# A helical minibinder against a surface of loops

A site made of loops poses a particular chemical problem: a binder must shelter scattered nonpolar side chains from water while accommodating the polar groups between them. Here the site belongs to the oncoprotein-induced transcript 3 protein-like of *Mytilus*, and the binder is a 94-residue miniprotein. All structures and binding effects described are computed, and none is measured.

Target sequence, possibly a single domain: IQDPCNVYRSVNDAEKRSTGFYVDWTVDDPISDEILEEDWYRFFSDNGDDMPTSPPGIMNCGTINPLWLNGTLPTFVDGNMTAIACMQTNNSVCEQSYNIVIRNCDGYYVYHLPPSTSNSSYCFGSGPVKCPHEMSSETETLSRLQFCQND

Starting binder: MRRLRRRRIRSWSELKRFFREVEDELEEELDELKDSSSSSEDSREYEELLRLIEEFQRFAAQLFAQADQFIEEYGEEDAVDVMMDMLEAFFSRR

This is the structural model for those sequences.
């Protein structure tokens, strides 16, 4: 039995999968994980590799319907942790759920992921923010939250 | 202008430009509400329009992501007509 921390499929260039990457319909092709083969994956991105644990908002993560972790990420000692990923749509923060497995490899995560549905994709990482068309990001001073507003 | 202008659109590039013009008009309306906001009703109208713009952006992203499939299935002129019909339907539900 191979350790998923050492044997996984690599996804390079995963910067668009972050909660901060909002799809611009004029130039972006939204990511879809419908064709994903079910396997263990490691995501390499300057924006991080942790799945968000709250709904990121429609059109974020480089996709139309982002998948987020309904739960908490495992610690190193938790081993292979089964978890639920939720697909967010305009109707529900969890229109559909997916059984996944997450392993903390002490410095990075690996994920066992099934394919999702069309127009949906798994999210990883949290920056930098890319706002909807003609909006700019702004950090709320008191809370340090990032948000978009019209210029 | 809150009414869609009906005009003959015959090519993919014209269609994408028209969708951009629609988005620009919605954003102009949003800017006008922002400049004139004076009550809680104005703030609600602003939020509703912002939500409409986000819904339009989602609709356009889904539609243009399927563009190659539409063109292959229908041919360019018919695909454009179908997408224009879908745009009109999007706004008629509002």
């Amino acid at each position: 039995i191979q350790d998923p921390c050492n044997v996984y499929r690599s996804v390079n260039d995963a910067e668009k999968r972050s909660t901060g990457f909002y799809v611009d319909w004029t130039v972006d092709d939204p990511i879809s994980d419908e064709i994903l083969e079910e396997d263990w994956y490691r995501f390499f991105s300057d924006n991080g590799d942790d799945m968000p644990t709250s709904p990121p908002g429609i059109m974020n993560c480089g996709t139309i319907n982002p998948l987020w972790l309904n739960g908490t990420l495992p610690t190193f000692v938790d081993g292979n942790m089964t978890a639920i990923a939720c697909m967010q749509t305009n109707n529900s923060v969890c229109e559909q759920s997916y059984n996944i497995v997450i392993r903390n490899c002490d410095g990075y995560y690996v994920y066992h992921l099934p394919p999702s549905t069309s127009n949906s994709s798994y999210c990883f990482g949290s920056g930098p923010v890319k706002c909807p068309h003609e909006m700019s990001s702004e950090t709320e001073t008191l809370s340090r939250l990032q948000f978009c507003q019209n210029d | 202008m809150r009414r869609l202008r009906r005009r003959r659109i015959r090519s993919w590039s014209e269609l994408k430009r028209f969708f951009r013009e629609v988005e620009d008009e919605l954003e102009e309306e949003l800017d006008e509400l922002k400049d004139s906001s004076s009550s809680s009703e104005d703030s609600r109208e602003y939020e509703e329009l912002l939500r409409l713009i986000e819904e339009f952006q989602r609709f356009a992203a889904q539609l243009f992501a399927q563009a190659d499939q539409f063109i292959e299935e229908y041919g360019e002129e018919d695909a454009v007509d179908v997408m224009m019909d879908m745009l009109e339907a999007f706004f008629s539900r509002r």

In the starting model, binder helices 1 and 2 surround target Trp25. Helix 1 also meets target Thr26, while helix 2 reaches target Tyr22, Pro30, Ile58, Met59, Ile64 and Asn90. Each variant is made from, and compared with, the best design so far.

## The Trp25 site and its periphery

With Phe19→Val/Lys34→Arg, both in helix 1, predicted binding goes down sharply. Binder Phe19 originally rests against target Trp25, whereas Lys34 has no lasting partner. The variant cannot be placed reliably on the target, so contacts do not explain the loss, and neither edit can be singled out.

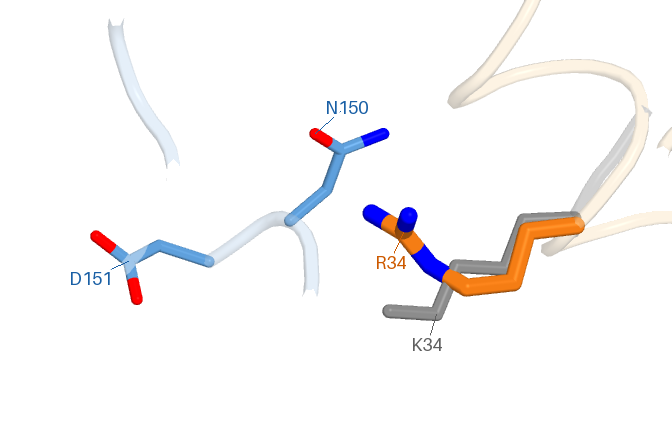
Lys34→Arg near target Asn150 and Asp151, with the variant laid onto the earlier pose, the old side chain gray, the new one orange and target residues blue. Here and below, any dashes link polar atoms that lie close in one sampled model; the text counts only contacts that most of the models share.

Taken on its own, Lys16→Arg appears to disfavor predicted binding. In helix 1, Lys16 lies against target Trp25 and Thr26 and hydrogen-bonds to the Thr26 backbone. Arginine only grazes them, and binder Arg20 also loses Thr26. Since the charge is conserved, the shape of lysine probably matters.

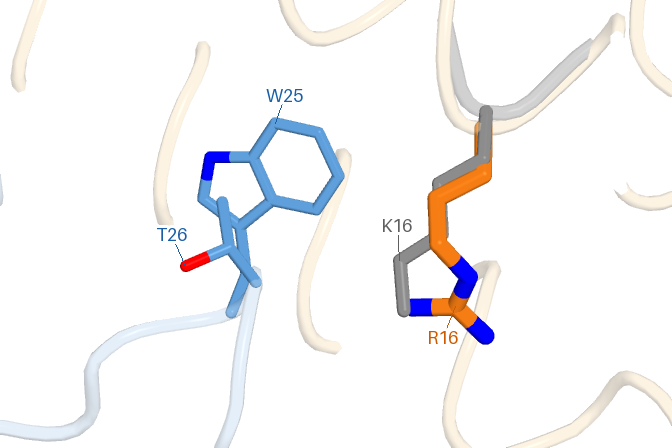
Lys16→Arg beside target Trp25 and Thr26.

Bearing Ala65→Val in helix 2, the binder is predicted to bind with about unchanged strength. Both side chains meet target Pro30, while binder Ala61 loses contact with target Trp25 in the variant. The added bulk brings no evident net gain, and alanine stays.

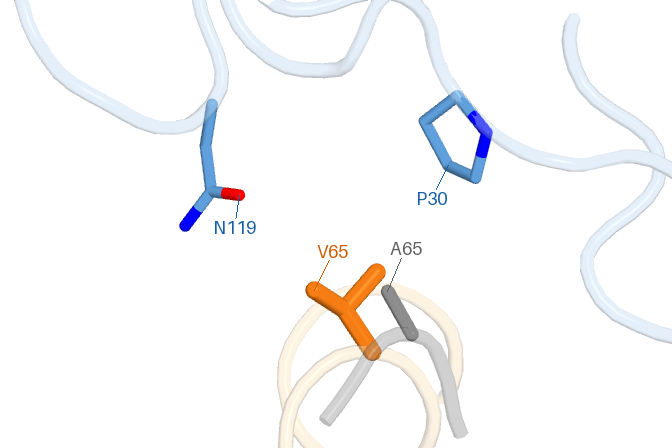
Ala65→Val with target Pro30 and Asn119.

The Lys34→Ile variant is expected to bind the target about as well as the starting design. Neither side chain at this helix 1 position engages the target steadily, which may explain why trading a charge for a hydrocarbon matters so little.

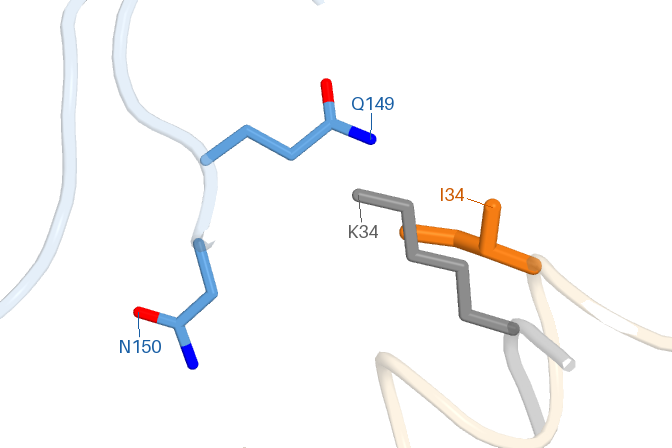
Lys34→Ile with target Gln149 and Asn150.

Glu27→Gln in helix 1 leaves predicted binding essentially as it is. The pose shifts, but neither the acid nor the amide finds a persistent partner, suggesting that this negative charge is dispensable. The starting sequence remains the best design so far.

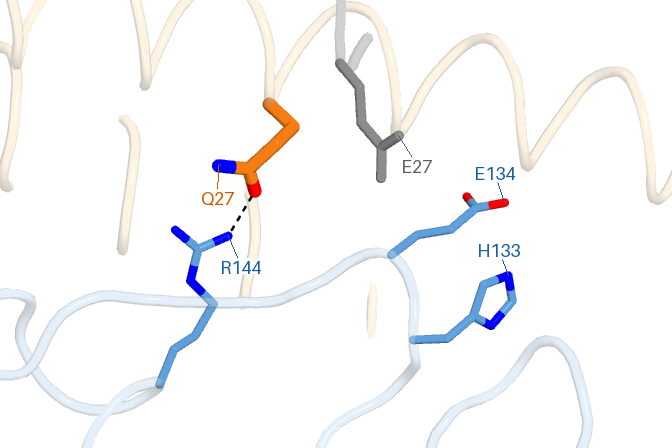
Glu27→Gln with target His133, Glu134 and Arg144.

## The helix faces around Trp25 and Thr26

With Glu27→Arg/Ala60→Val, modelled binding falls steeply. Ala60 of helix 2 originally lies against target Trp25, and the variant has no dependable pose. A branched side chain might crowd the indole ring, but the charge reversal at position 27 could also contribute.

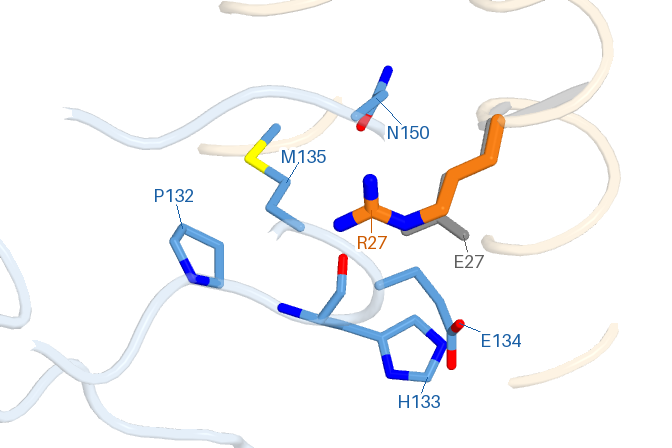
Glu27→Arg, laid onto the earlier pose, with target Pro132, His133, Glu134, Met135 and Asn150.

Taken together, Phe19→Met/Arg20→Met appear to favor predicted binding. In helix 1, Met19 keeps the contact with target Trp25, and Met20 reaches both Trp25 and Thr26, where arginine met only Thr26. The binder shifts, and its Ala65 leaves target Pro30. Flexible, nonpolar methionines plausibly mold around the indole, although their separate contributions are unknown. Both edits are carried forward.

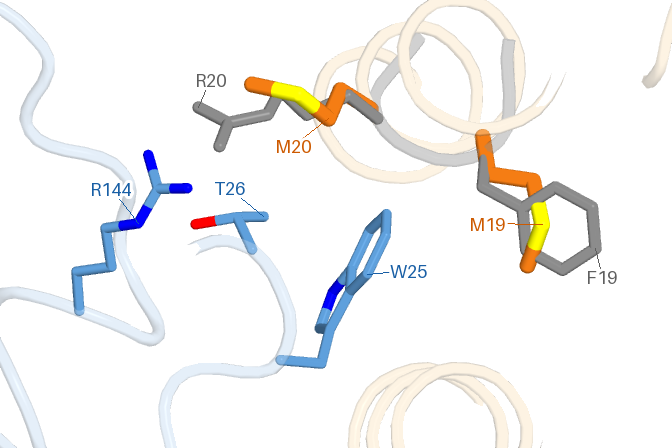
Phe19→Met/Arg20→Met with target Trp25, Thr26 and Arg144, the old binder laid onto the new pose.

Bearing Gln57→Met/Ala61→Val in helix 2, the binder is predicted to bind far less strongly. In the best design so far, Gln57 hydrogen-bonds to target Tyr22 and Ser143 and touches Trp25, while Ala61 sits against target Met59 and Ile64. No reliable pose emerges for the variant. Methionine lacks the hydrogen-bonding amide and valine needs more room, so either could be responsible.

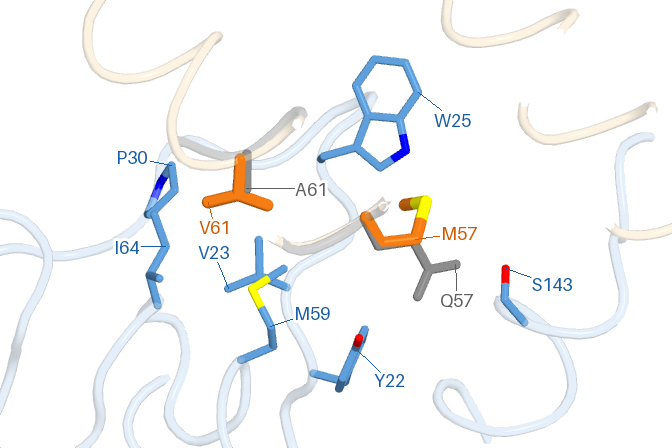
Gln57→Met/Ala61→Val, laid onto the earlier pose, with target residues including Tyr22, Trp25, Met59, Ile64 and Ser143.

The Lys16→Tyr/Leu50→Phe variant is expected to bind much worse. Before the edits, binder Lys16 hydrogen-bonds to the backbone of target Thr26, and Leu50 of helix 2 only brushes target Gln146. The new placement is uncertain. Losing the lysine is a plausible cause, given the result with arginine, but this pair does not isolate it.

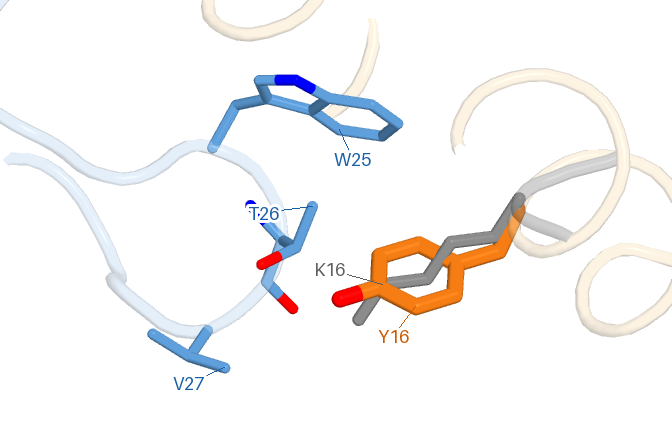
Lys16→Tyr, laid onto the earlier pose, with target Trp25, Thr26 and Val27.

## The patch around Met59 and Ile64

Glu23→Asp/Ala61→Gly in the binder greatly weakens predicted binding. Glu23 of helix 1 ordinarily touches and hydrogen-bonds to target Trp25, and Ala61 meets target Met59 and Ile64. Without a trustworthy pose, the reasons remain conjecture: aspartate may be too short to reach the indole NH, while glycine removes a packing methyl group and may loosen helix 2.

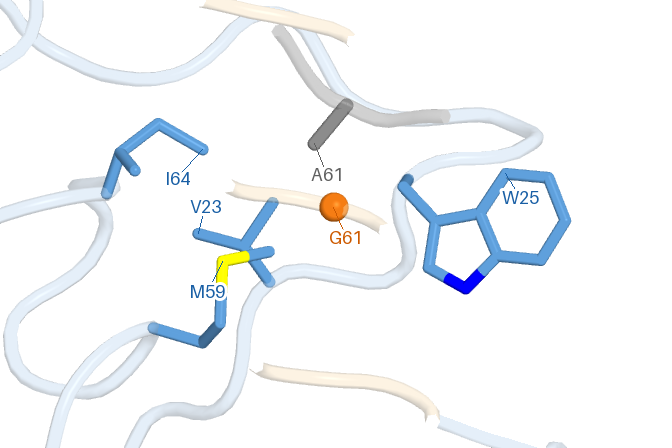
Ala61→Gly with target Val23, Trp25, Met59 and Ile64.

With Arg58→Leu in helix 2, predicted binding goes up. The arginine contacts target Ile58, Met59, Ile64 and Asn90, hydrogen-bonding to the last. Leucine gives up that bond and Ile64 but keeps the other neighbors. The gain belongs to this edit alone, perhaps because a largely nonpolar patch accepts a hydrocarbon more readily than a charge. Leu58 is retained.

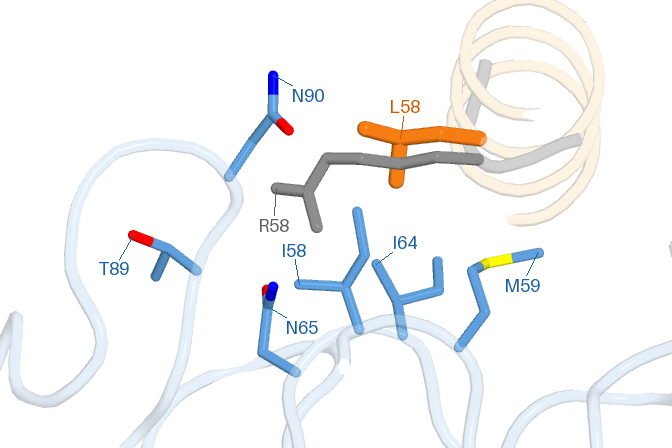
Binder Arg58→Leu with target Ile58, Met59, Ile64, Asn65, Thr89 and Asn90.

Taken as a pair, Trp12→Val/Ala65→Val appear to favor modelled binding. Binder Ala65 only skims target Ile64 and Asn119, whereas Val65 settles against Pro30 and Ile64 in a shifted pose. Position 12, in helix 1, has no stable target contact before or after. Fuller packing is a reasonable explanation, but Ala65→Val alone is neutral in the starting design, so the changed background or Trp12→Val may matter. Both edits join the best design so far.

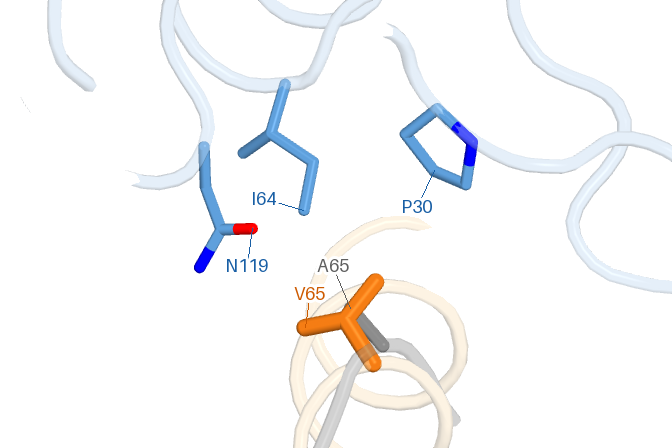
Ala65→Val with target Pro30, Ile64 and Asn119.

## Between Trp25 and the Arg144 loop

Bearing Met19→Phe/Ile53→Trp, the binder is predicted to bind less strongly. Phe19 still meets target Trp25, and Trp53 of helix 2 reaches target Arg144, where isoleucine had no steady partner. However, the pose moves: binder Gln57 loses its hydrogen bond to target Tyr22 and its contact with Trp25, and binder Leu58 leaves target Met59. These losses may outweigh the new contact.

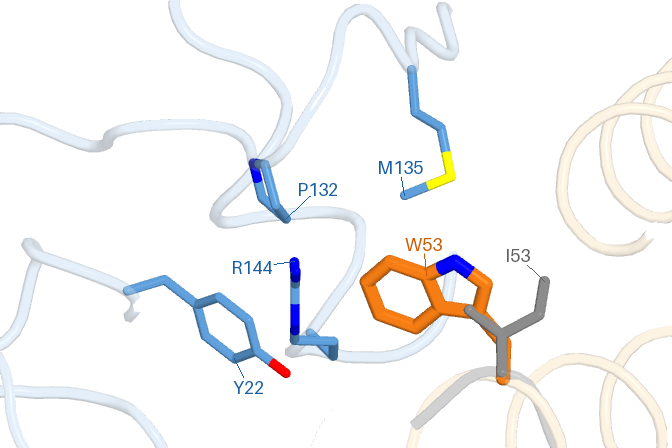
Ile53→Trp with target Tyr22, Pro132, Met135 and Arg144, the old binder laid onto the new pose.

The Met20→Trp/Gln57→Met variant is expected to bind worse. Binder Trp20 keeps target Thr26 but loses Trp25, while Met57 keeps target Trp25 but lacks the hydrogen bond to Tyr22. Binder Lys16 gains contact with Trp25 as the pose shifts, apparently without compensating. Both variants containing Met57 fare poorly, which suggests a role for the amide, though neither isolates it.

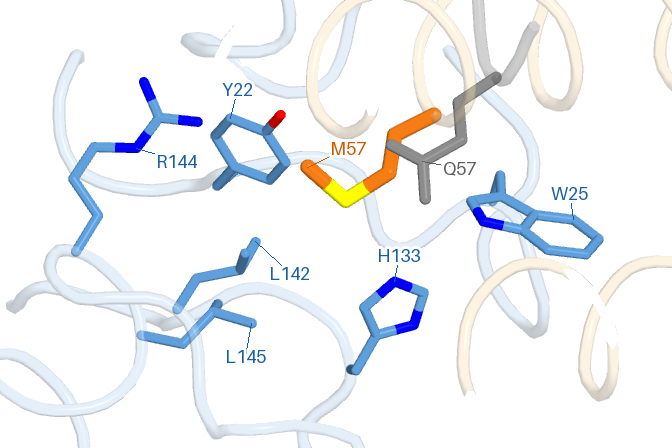
Gln57→Met with target Tyr22, Trp25, His133, Leu142, Arg144 and Leu145.

Leu50→Phe/Ala60→Ile in helix 2 weakens predicted binding. Position 50 exchanges target Leu142 for Pro132, Arg144, Leu145 and Cys148, and Ile60 remains against target Trp25. In the altered pose, binder Lys16 meets target Trp25, binder Tyr46 meets target Leu145, and binder Lys34 hydrogen-bonds to the backbone of target Cys148. Yet binder Val65 loses target Pro30 and Ile64. The larger side chains may tilt the helix away from that patch.

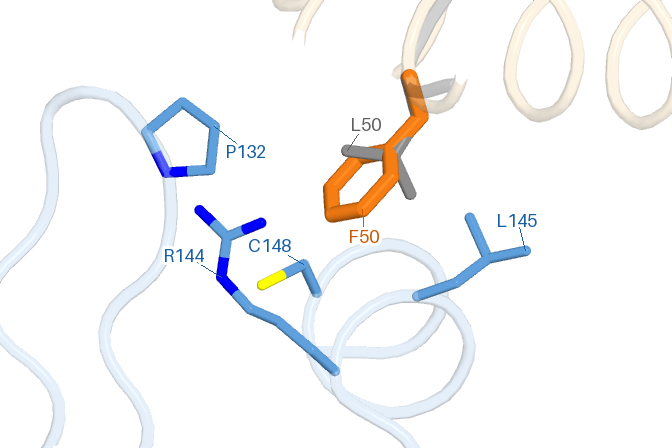
Leu50→Phe with target Pro132, Arg144, Leu145 and Cys148, the old binder laid onto the new pose.

With Met19→Thr/Tyr46→Leu, predicted binding stays about level. Binder Thr19 still touches target Trp25, and position 46 of helix 2 has no steady contact in either form. A shift brings binder Leu50 against target Leu145 and lets binder Gln57 hydrogen-bond to target Arg144, while binder Lys16 gains Trp25. Position 19 thus seems to tolerate a small, branched residue in this background. Neither edit is kept.

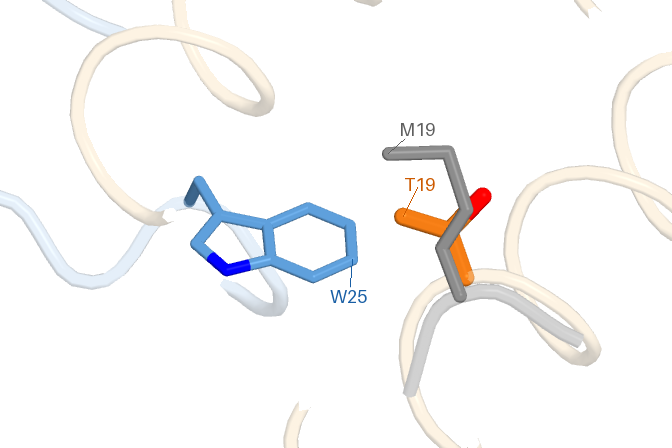
Met19→Thr beside target Trp25, the old binder laid onto the new pose.

## The interface as a whole

The best design overall carries Trp12→Val/Phe19→Met/Arg20→Met/Arg58→Leu/Ala65→Val. It is predicted to bind far better than the start, with a confidently modelled interface.

Final binder: MRRLRRRRIRSVSELKRFMMEVEDELEEELDELKDSSSSSEDSREYEELLRLIEEFQLFAAQLFVQADQFIEEYGEEDAVDVMMDMLEAFFSRR

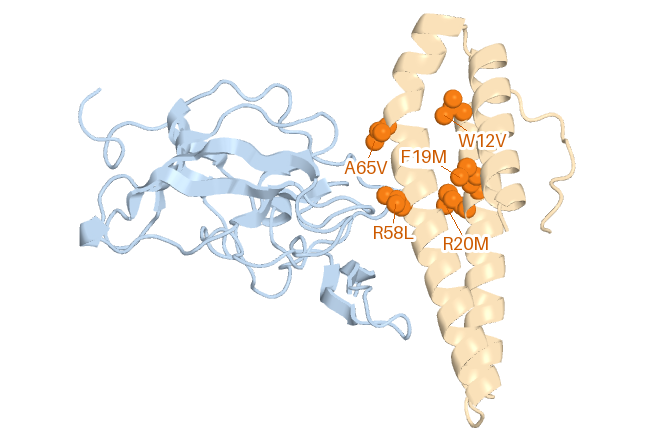
The final complex, with the target pale blue, the binder pale orange and side chains that differ from the start as orange spheres.

The predictions favor a largely nonpolar enclosure for target Trp25, built from binder Met19, Met20, Phe56, Ala60 and Phe64, with some latitude at position 19. Polar side chains border it: binder Lys16 hydrogen-bonds to the target Thr26 backbone, Glu23 to target Trp25, and Gln57 to target Tyr22.

Along helix 2, they favor leucine at position 58 against target Ile58, Met59 and Asn90, alanine at 61 against Met59 and Ile64, and possibly valine at 65 against Pro30 and Ile64. Binder Leu50 meets target Leu142, Gln62 meets target Ile64, and Glu54 forms a salt bridge with target Arg144, although none is tested alone.

The predictions disfavor arginine at binder position 16 and, on the weaker evidence of paired edits, shortening Glu23, removing the Gln57 amide, enlarging Ala60 or resizing Ala61. They also caution against reaching for the target's Arg144 loop with bulky aromatics when this costs established contacts along helix 2.